Nanobody variants against a cyanobacterial DUF5666 protein

A loop methionine, cradled by nanobody side chains, was the most distinctive residue of the site on this target, a DUF5666 domain-containing protein from Cyanophyceae. All structures and binding outcomes here were computed, and none was measured.

Target sequence: MSNVQLTGTIQRVTLGMGAWTLVTDQGDTYELHRPPADLCTAGLAVRVQGQIRSDIATLAMVGPVLEIKTFSVTQ

Starting nanobody (VHH, 121 residues): EVQLVESGGGVVQPGGSLRLSCAASGFTLRHYVLYWYRQAAGIERELIASISTGGYANYVKSVKGRFTISRDNSENTMYLQMNSLRAEDTGLYYCATLDLRHAGLLTISHWGQGTLVTVSS

Backbone model:
């Protein structure tokens, strides 16, 4: 559907069932769908490429659901 | 001095409409994900709608298509337009904020005090 490249920080949200999220450098927020374990650290700075998945139900309702295809740690 | 204040609740017949407002004072809403929760008597608060910092809205199934969340950062206010109201929508409606700018195990930063919506014939 929509391919994106984003830079930001990984955060953990404890609302509802809980979710890993990406907060971009511009302040936009995304819920991560089944992120790789290497991304699952609160505070981790990353650059990601992925796809917005409007067909996947949100768990924490922080923003669009993002499926990560590739990533690199930036800090 | 930091407050969230809901308004716009009232008594309405089934099928009617209401518009709720949530105004912040003492801080700005711009950096927060914003939520509406509701609580019927004897039930835990339930999350029903959200709007991200960038304006992306999510809804639970029970309200999708009937409720519309919006935000106006220049007025420091969030809204919930509620259409096609049903008896099961009766409850106390709260606004809430989530700040994602800080590392940690993040949860709601601010709660409002609630505005009552009663849907009865």
């Amino acid at each position: 559907m929509s391919n994106v490249q984003l830079t930001g920080t990984i955060q953990r949200v404890t609302l509802g069932m809980g979710a890993w999220t990406l907060v971009t450098d511009q302040g936009d927020t995304y819920e991560l769908h089944r992120p790789p374990a290497d991304l699952c650290t609160a505070g981790l700075a990353v650059r990601v490429q992925g796809q917005i998945r409007s067909d996947i139900a949100t768990l924490a309702m922080v923003g669009p659901v993002l499926e990560i295809k590739t990533f690199s740690v930036t800090q | 001095e930091v407050q969230l204040v809901e308004s716009g609740g009232g008594v309405v017949q089934p099928g009617g409409s209401l518009r709720l407002s949530c105004a912040a004072s003492g801080f700005t809403l711009r950096h927060y994900v914003l939520y509406w929760y509701r609580q019927a008597a004897g039930i835990e608060r339930e999350l029903i709608a959200s709007i991200s910092t960038g304006g992306y809205a999510n809804y639970v199934k029970s309200v999708k298509g009937r409720f519309t969340i919006s935000r106006d950062n220049s007025e420091n206010t969030m809204y919930l337009q509620m259409n096609s109201l049903r008896a099961e929508d009766t409850g106390l409606y709260y606004c809430a904020t989530l700040d994602l700018r800080h590392a940690g195990l993040l949860t709601i930063s601010h709660w409002g005090q609630g505005t009552l919506v009663t849907v009865s014939s």

Residues were numbered sequentially along each chain, not by an antibody scheme. The methionine, target M61, met binder Y35 in CDR1, L47 in the framework, and S50 and N58 in CDR2. The binder's CDR3 ran along target Q11 to L15 and reached target V23 and T29. Every mutation was made in the binder, on the best design so far, called the parent.

Design 1. N58->H + I108->W replaced an asparagine lying against target T58 and M61 and a CDR3 isoleucine touching target L15. For this binder, the pair was predicted to hinder binding severely. No reliable complex emerged, so the new contacts were unknown. Either larger ring could have crowded the interface.

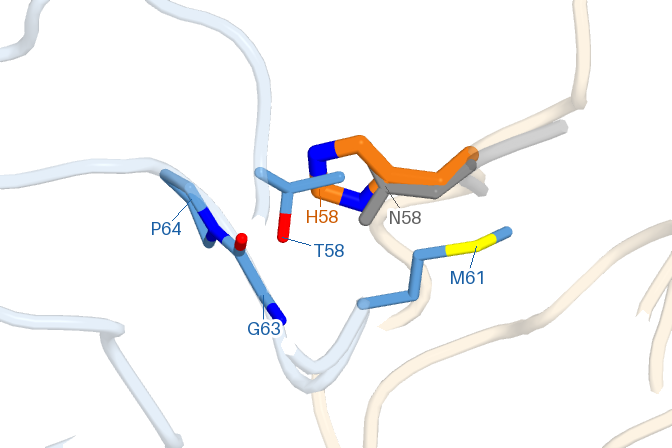
N58->H near target T58, M61, G63 and P64, with the old side chain gray, the new one orange and target residues blue. Each close-up shows one of several predicted models, with close polar atoms joined by dashes; the discussion ignores those that don't recur across predictions.

Design 2. S52->I changed a CDR2 serine that only grazed target T29, V62 and G63. On evaluation, this binder was predicted to bind more weakly than the parent. I52 did settle against target V62, but a branched nonpolar group may have covered nearby polar atoms without offering them a hydrogen bond.

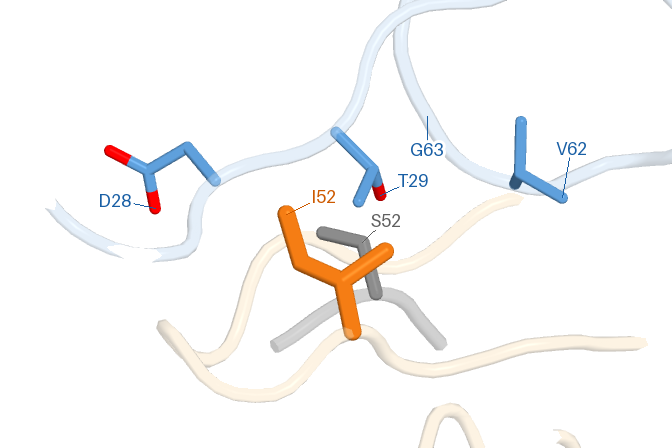
S52->I beside target D28, T29, V62 and G63.

Design 3. V33->I + L100->I altered a CDR1 valine at the edge of contact with target T29, M61 and V62, and a CDR3 leucine resting on target V23 and T29. Following these mutations, the binder was expected to bind more strongly, and it became the parent. I33 pressed against target T29 and V62, I100 added target G27, and the backbone of binder G104 gained hydrogen bonds to target Q11 and R12. A closer fit probably helped, though neither mutation was tested alone.

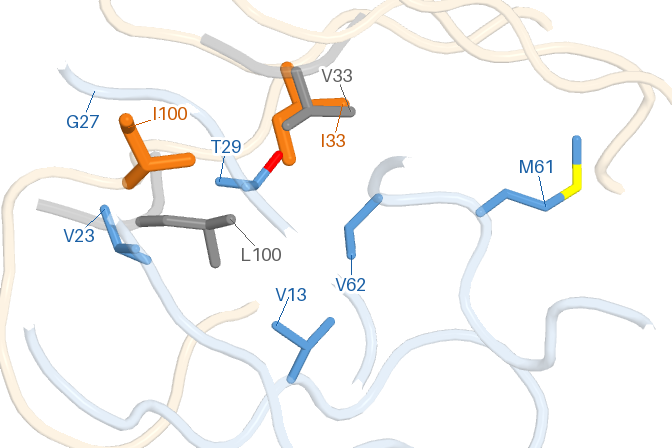
V33->I + L100->I among target V13, V23, G27, T29, M61 and V62.

Design 4. L98->F put a ring in place of the CDR3 leucine that touched target L15. Predicted affinity stood far below that of the parent. F98 reached target V13 as well as L15, but binder I100, G104 and L105 lost contacts with target G27, Q11 and R12, respectively. The ring likely pushed the rest of CDR3 out of position.

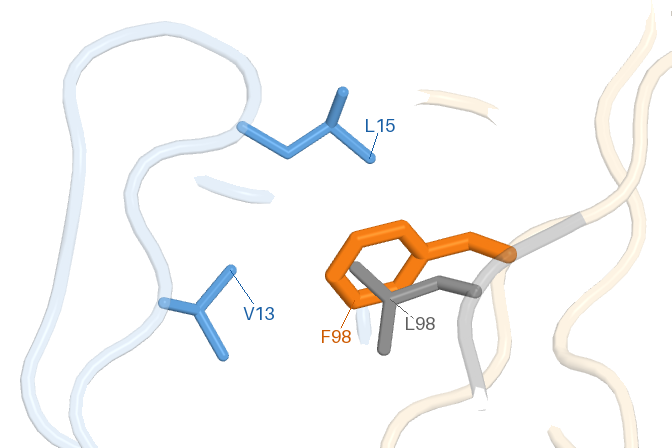
L98->F next to target V13 and L15.

Design 5. N58->Y enlarged the asparagine lying against target M61. Modelled engagement of the target by this variant waned sharply. Y58 touched target M61 and G63, while binder Y56 came away from target G63 and P64, and binder L98 shifted from target L15 to V13. The new tyrosine seemed to compete with its CDR2 neighbor for the same surface.

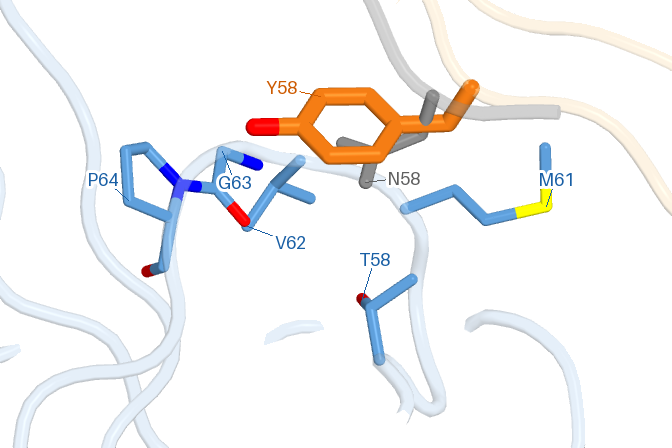
N58->Y with target T58, M61, V62, G63 and P64.

Design 6. L106->T shortened a CDR3 leucine whose side chain covered target Q11 and V13 while its backbone paired with target R12 and T14. For this binder, the mutation was computed to hinder binding. T106 kept the pairing and added a hydrogen bond to the target R12 backbone, but the packing vanished, as did the bond from binder G104 to target R12. The added polar contact apparently could not replace leucine's nonpolar cover.

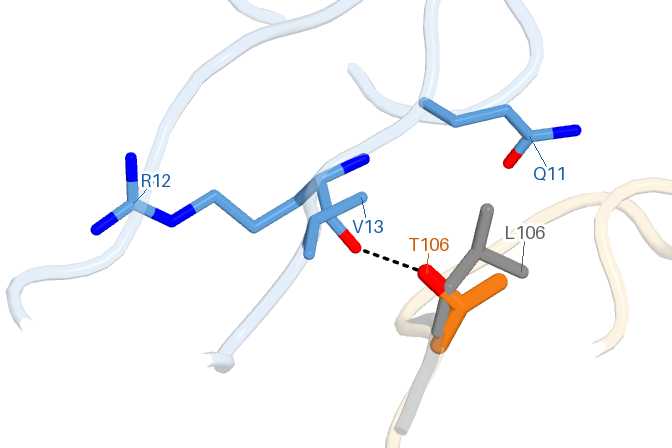
L106->T alongside target Q11, R12 and V13.

Design 7. A103->Y enlarged a CDR3 alanine that brushed target Q11. When evaluated, this binder was predicted to bind about as strongly as the parent, which was retained. Y103 only skimmed target T9, Q11 and G43, suggesting a peripheral position with room for a ring but little for it to grip.

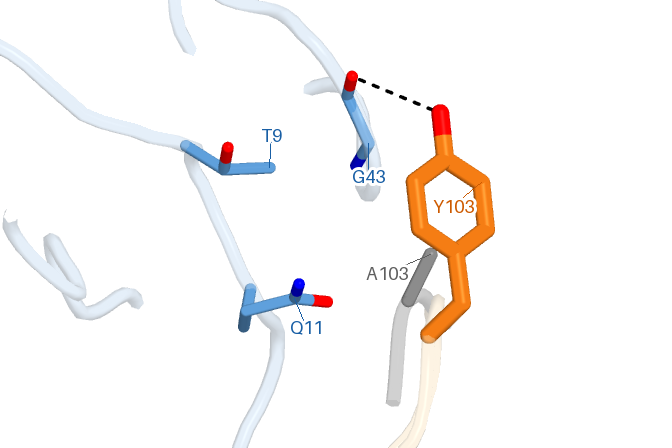
A103->Y near target T9, Q11 and G43.

Design 8. Y35->V + L106->G replaced a tyrosine that touched target L15 and M61 and hydrogen-bonded to the target A60 backbone, along with the leucine over target Q11 and V13. Following these mutations, the modelled binder bound far more weakly. V35 reached only target L15, G106 kept only backbone bonds to target T14, and nearby CDR3 contacts rearranged. Lost packing at either position, or glycine's flexibility, could have been responsible.

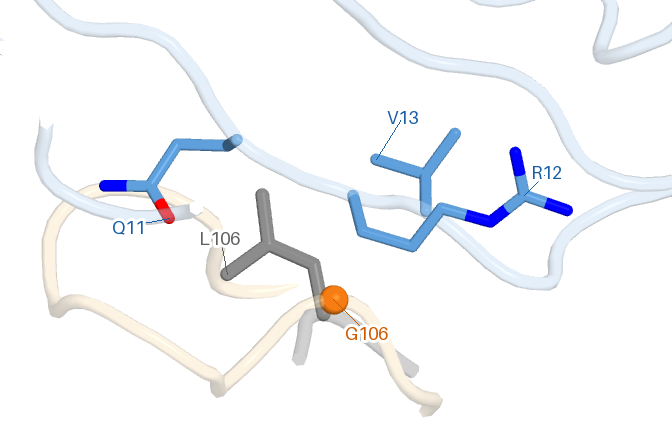
L106->G alongside target Q11, R12 and V13.

Design 9. S52->N lengthened the serine that sat just within reach of target T29 and V62. Computed affinity stood above that of the parent, and this design took its place. N52 hydrogen-bonded to the backbones of target T29 and V62 and to the side chain of that threonine. The amide apparently had the reach serine lacked and the polarity isoleucine lacked, letting it bridge a target strand and loop.

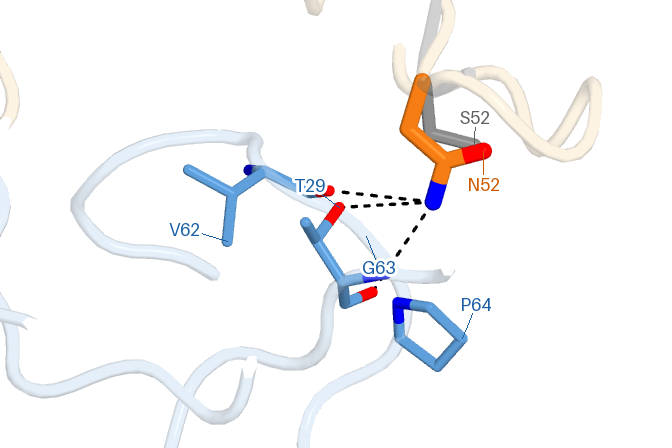
S52->N with target T29, V62, G63 and P64.

Design 10. N52->T exchanged the amide bonded to target T29 and V62 for a branched side chain bearing a hydroxyl. Predicted engagement of the target waned. T52 made only glancing contact with target T29, V62 and G63, and the hydrogen bonds were gone. Polarity alone seemed insufficient, since threonine's hydroxyl extends no farther than serine's.

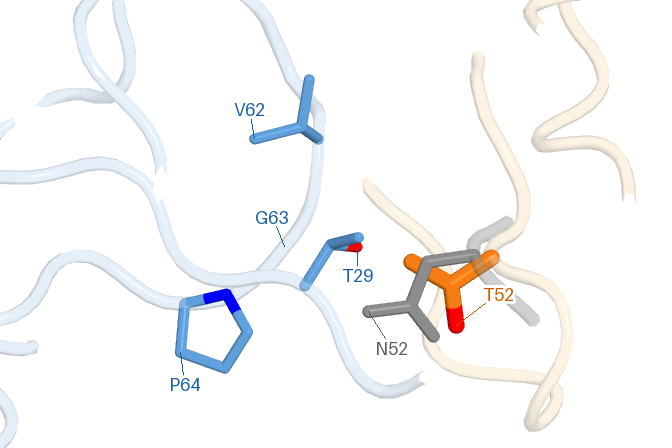
N52->T with target T29, V62, G63 and P64.

Design 11. I100->T + G104->W changed the isoleucine on target V23, G27 and T29 and the glycine whose backbone bonded to target Q11 and R12. For this binder, the combination was predicted to hinder binding. T100 held only target T29. W104 reached target A42 and kept the bond to R12, but lost that to Q11. Reduced nonpolar cover or the loss of glycine's backbone freedom may have outweighed the new contact.

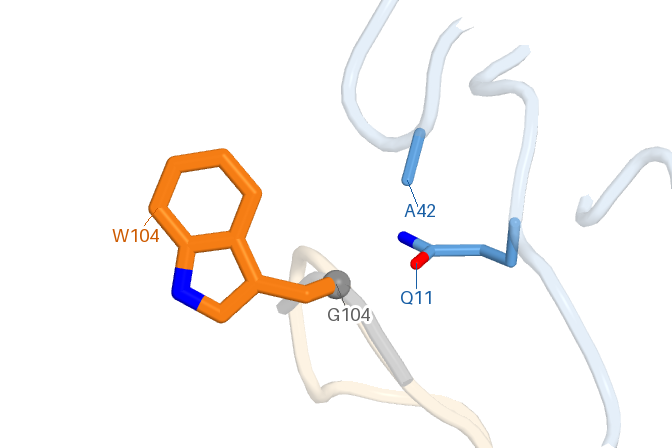
G104->W near target Q11 and A42.

Design 12. Y56->F + N58->R removed the hydroxyl from the ring on target G63 and P64 and lengthened the residue against target M61. On evaluation, this binder was expected to bind far more weakly than the parent. F56 kept the same partners and R58 touched target T58 and M61, so the contacts did not explain the drop. Poor tolerance of bulk at binder position 58 would fit designs 1 and 5, though the hydroxyl might also have mattered.

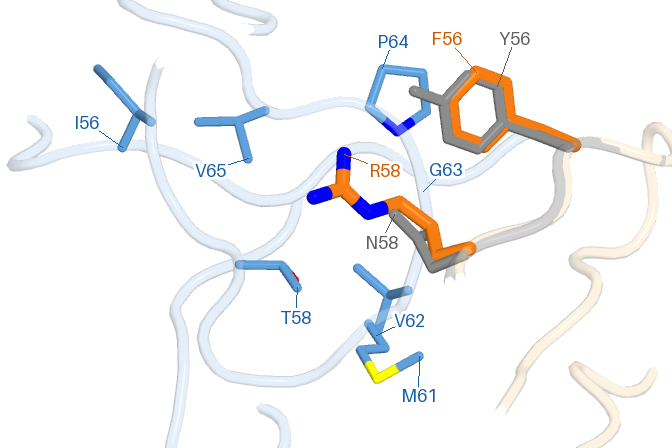
Binder Y56->F + N58->R among target I56, T58 and M61 through V65.

Design 13. I100->L + L105->D restored leucine at the position touching target V23, G27 and T29, and put an acid in place of the leucine on target R12 and T14. Following these mutations, the binder was predicted to bind about as strongly as before, and the parent stayed. L100 traded target G27 for V13 and bonded through its backbone to target Q11. D105 touched only target T14, to which binder T107 lost its hydrogen bond. Gains and losses may have cancelled.

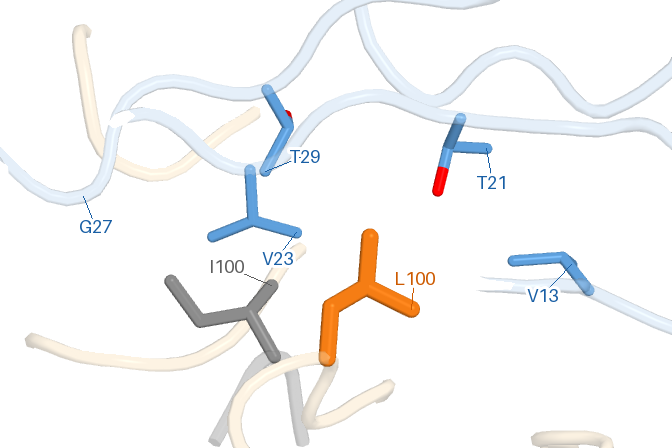
I100->L among target V13, T21, V23, G27 and T29.

Design 14. N52->S + T107->A replaced the amide bridging target T29 and V62 and a CDR3 threonine hydrogen-bonded to target T14. Modelled affinity stood below that of the parent. Both new residues made only faint contact, and binder L98 left target L15. Given design 9, the return to serine probably accounted for some of the loss, while the share due to alanine remained unknown.

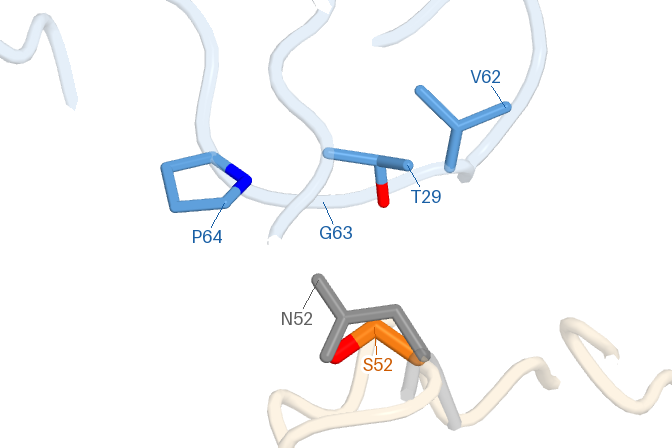
N52->S with target T29, V62, G63 and P64.

Design 15. Y56->N swapped the ring lying on target G63 and P64 for a small amide. Computed engagement of the target fell steeply. N56 still touched both residues, while binder T107 lost its bond to target T14. Glycine and proline offer a good seat for a flat aromatic face, and the amide probably covered it less fully.

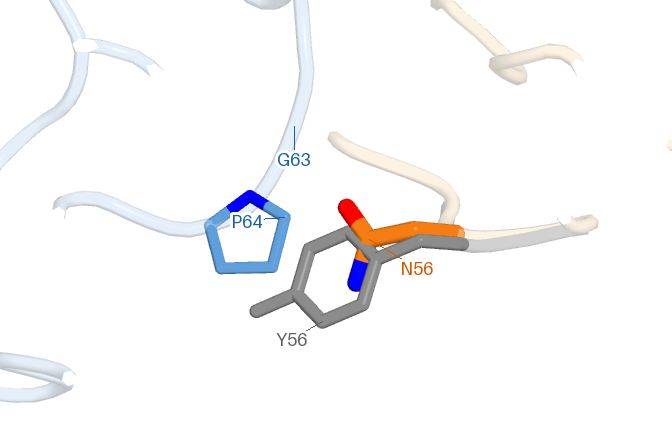
Y56->N beside target G63 and P64.

Design 16. A57->P + L105->D changed a CDR2 alanine with no lasting target contact and the leucine on target R12 and T14. For this binder, the pair was predicted to help binding, and both mutations were carried forward. P57 stayed off the target and D105 kept leucine's partners, so their contacts gave no clear explanation. Proline may have stiffened the backbone between binder Y56 and N58, and aspartate may have complemented the charge of target R12. Neither effect was isolated.

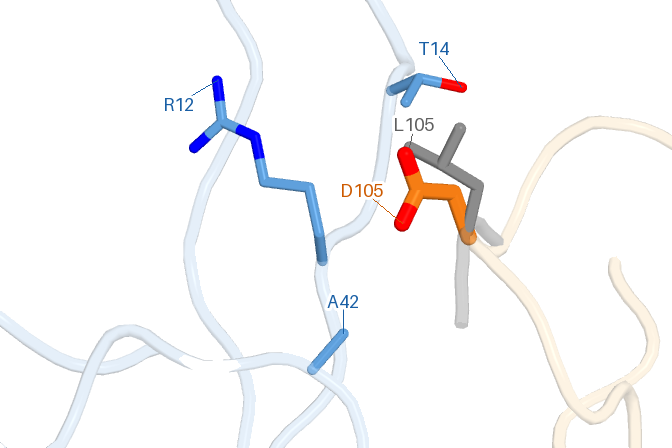
L105->D near target R12, T14 and A42.

Design 17. N58->Y + L106->D replaced the asparagine against target M61, by now also bonded to the target G63 backbone, and the leucine over target Q11 and V13. When evaluated, this binder was predicted to bind far more weakly than the parent. Its placement was too uncertain for contacts to be read. The tyrosine had already been costly alone, and a charge against target V13 may have added to the penalty.

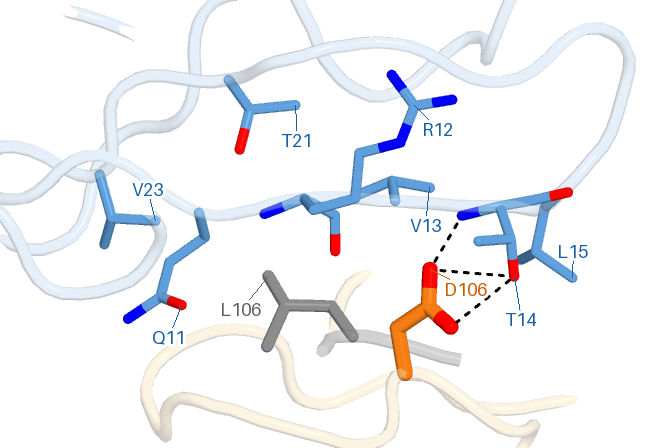
L106->D among target Q11 through L15, T21 and V23.

Design 18. T53->R lengthened a CDR2 threonine hydrogen-bonded to the backbone of target G27. Following this mutation, the modelled binder bound more weakly. R53 leaned on target G27 without the bond, and binder L98, I100 and T107 lost contacts with target L15, G27 and T14, respectively. The missing bond was a likely cause, perhaps compounded by crowding of CDR3.

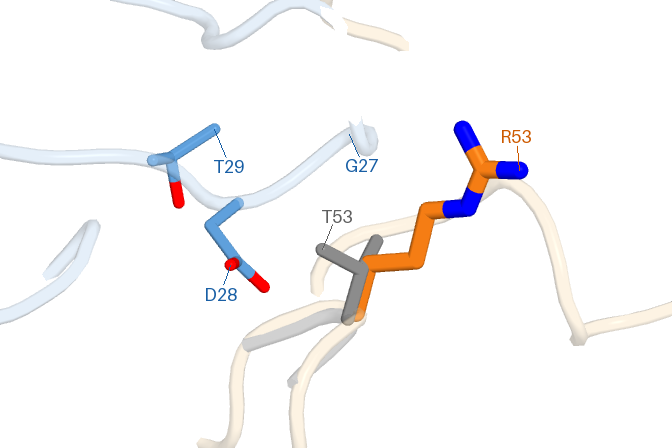
T53->R beside target G27, D28 and T29.

Design 19. T53->I + I108->L changed the same threonine bonded to target G27 and the isoleucine on target L15. Predicted affinity stood below that of the parent. I53 scarcely reached target G27, L108 still met target L15, and binder L98 moved from target L15 to V13. Loss of the threonine's hydrogen bond would agree with design 18, although a cost from L108 could not be excluded.

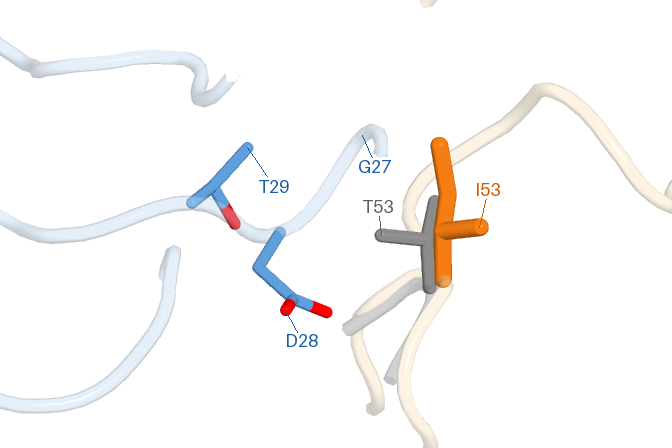
T53->I beside target G27, D28 and T29.

Design 16 was the best overall, with predicted binding far stronger than that of the starting nanobody and a confidently modelled interface. It carried V33->I + S52->N + A57->P + L100->I + L105->D.

Final sequence: EVQLVESGGGVVQPGGSLRLSCAASGFTLRHYILYWYRQAAGIERELIASINTGGYPNYVKSVKGRFTISRDNSENTMYLQMNSLRAEDTGLYYCATLDIRHAGDLTISHWGQGTLVTVSS

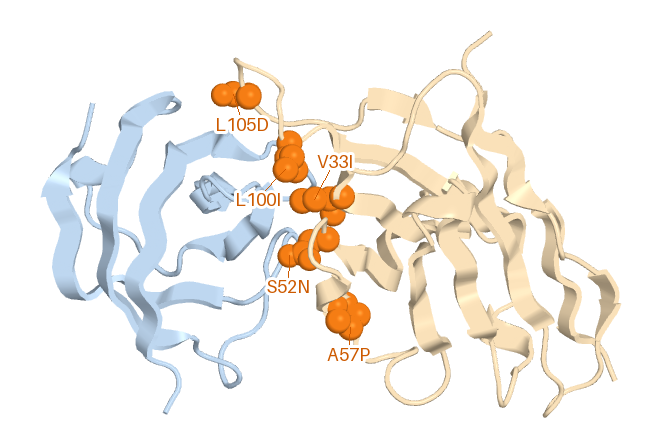
The whole final complex, with the target pale blue, the binder pale orange and side chains that differ from the start as orange spheres.

Around the target's methionine loop, the predictions favored close packing combined with hydrogen bonds to exposed backbone. Binder Y35, L47, S50 and N58 surrounded target M61, binder Y56 laid its ring on target G63 and P64, and binder I33 met target T29 and V62. Asparagine was preferred at binder position 52, where it bridged those last residues, and threonine at position 53, where it bonded to target G27.

Along target Q11 to L15, the predictions favored CDR3 backbone pairing backed by aliphatic side chains: binder L106 over target Q11 and V13, and binder L98 and I108 on target L15. Nearby, isoleucine or leucine at binder position 100 covered target V23 and T29. Binder P57 and D105 were favored as a pair, and position 103 tolerated a ring without benefit.

The predictions argued against larger residues at binder position 58, a ring at 98, a small amide at 56, short hydroxyl or nonpolar side chains at 52, loss of the hydroxyl at 53, and small or polar replacements at 106. Trimming binder Y35 was also disfavored, though only tested in combination. Across the series, a new contact was seldom predicted to pay when it came at the expense of those made by neighboring residues.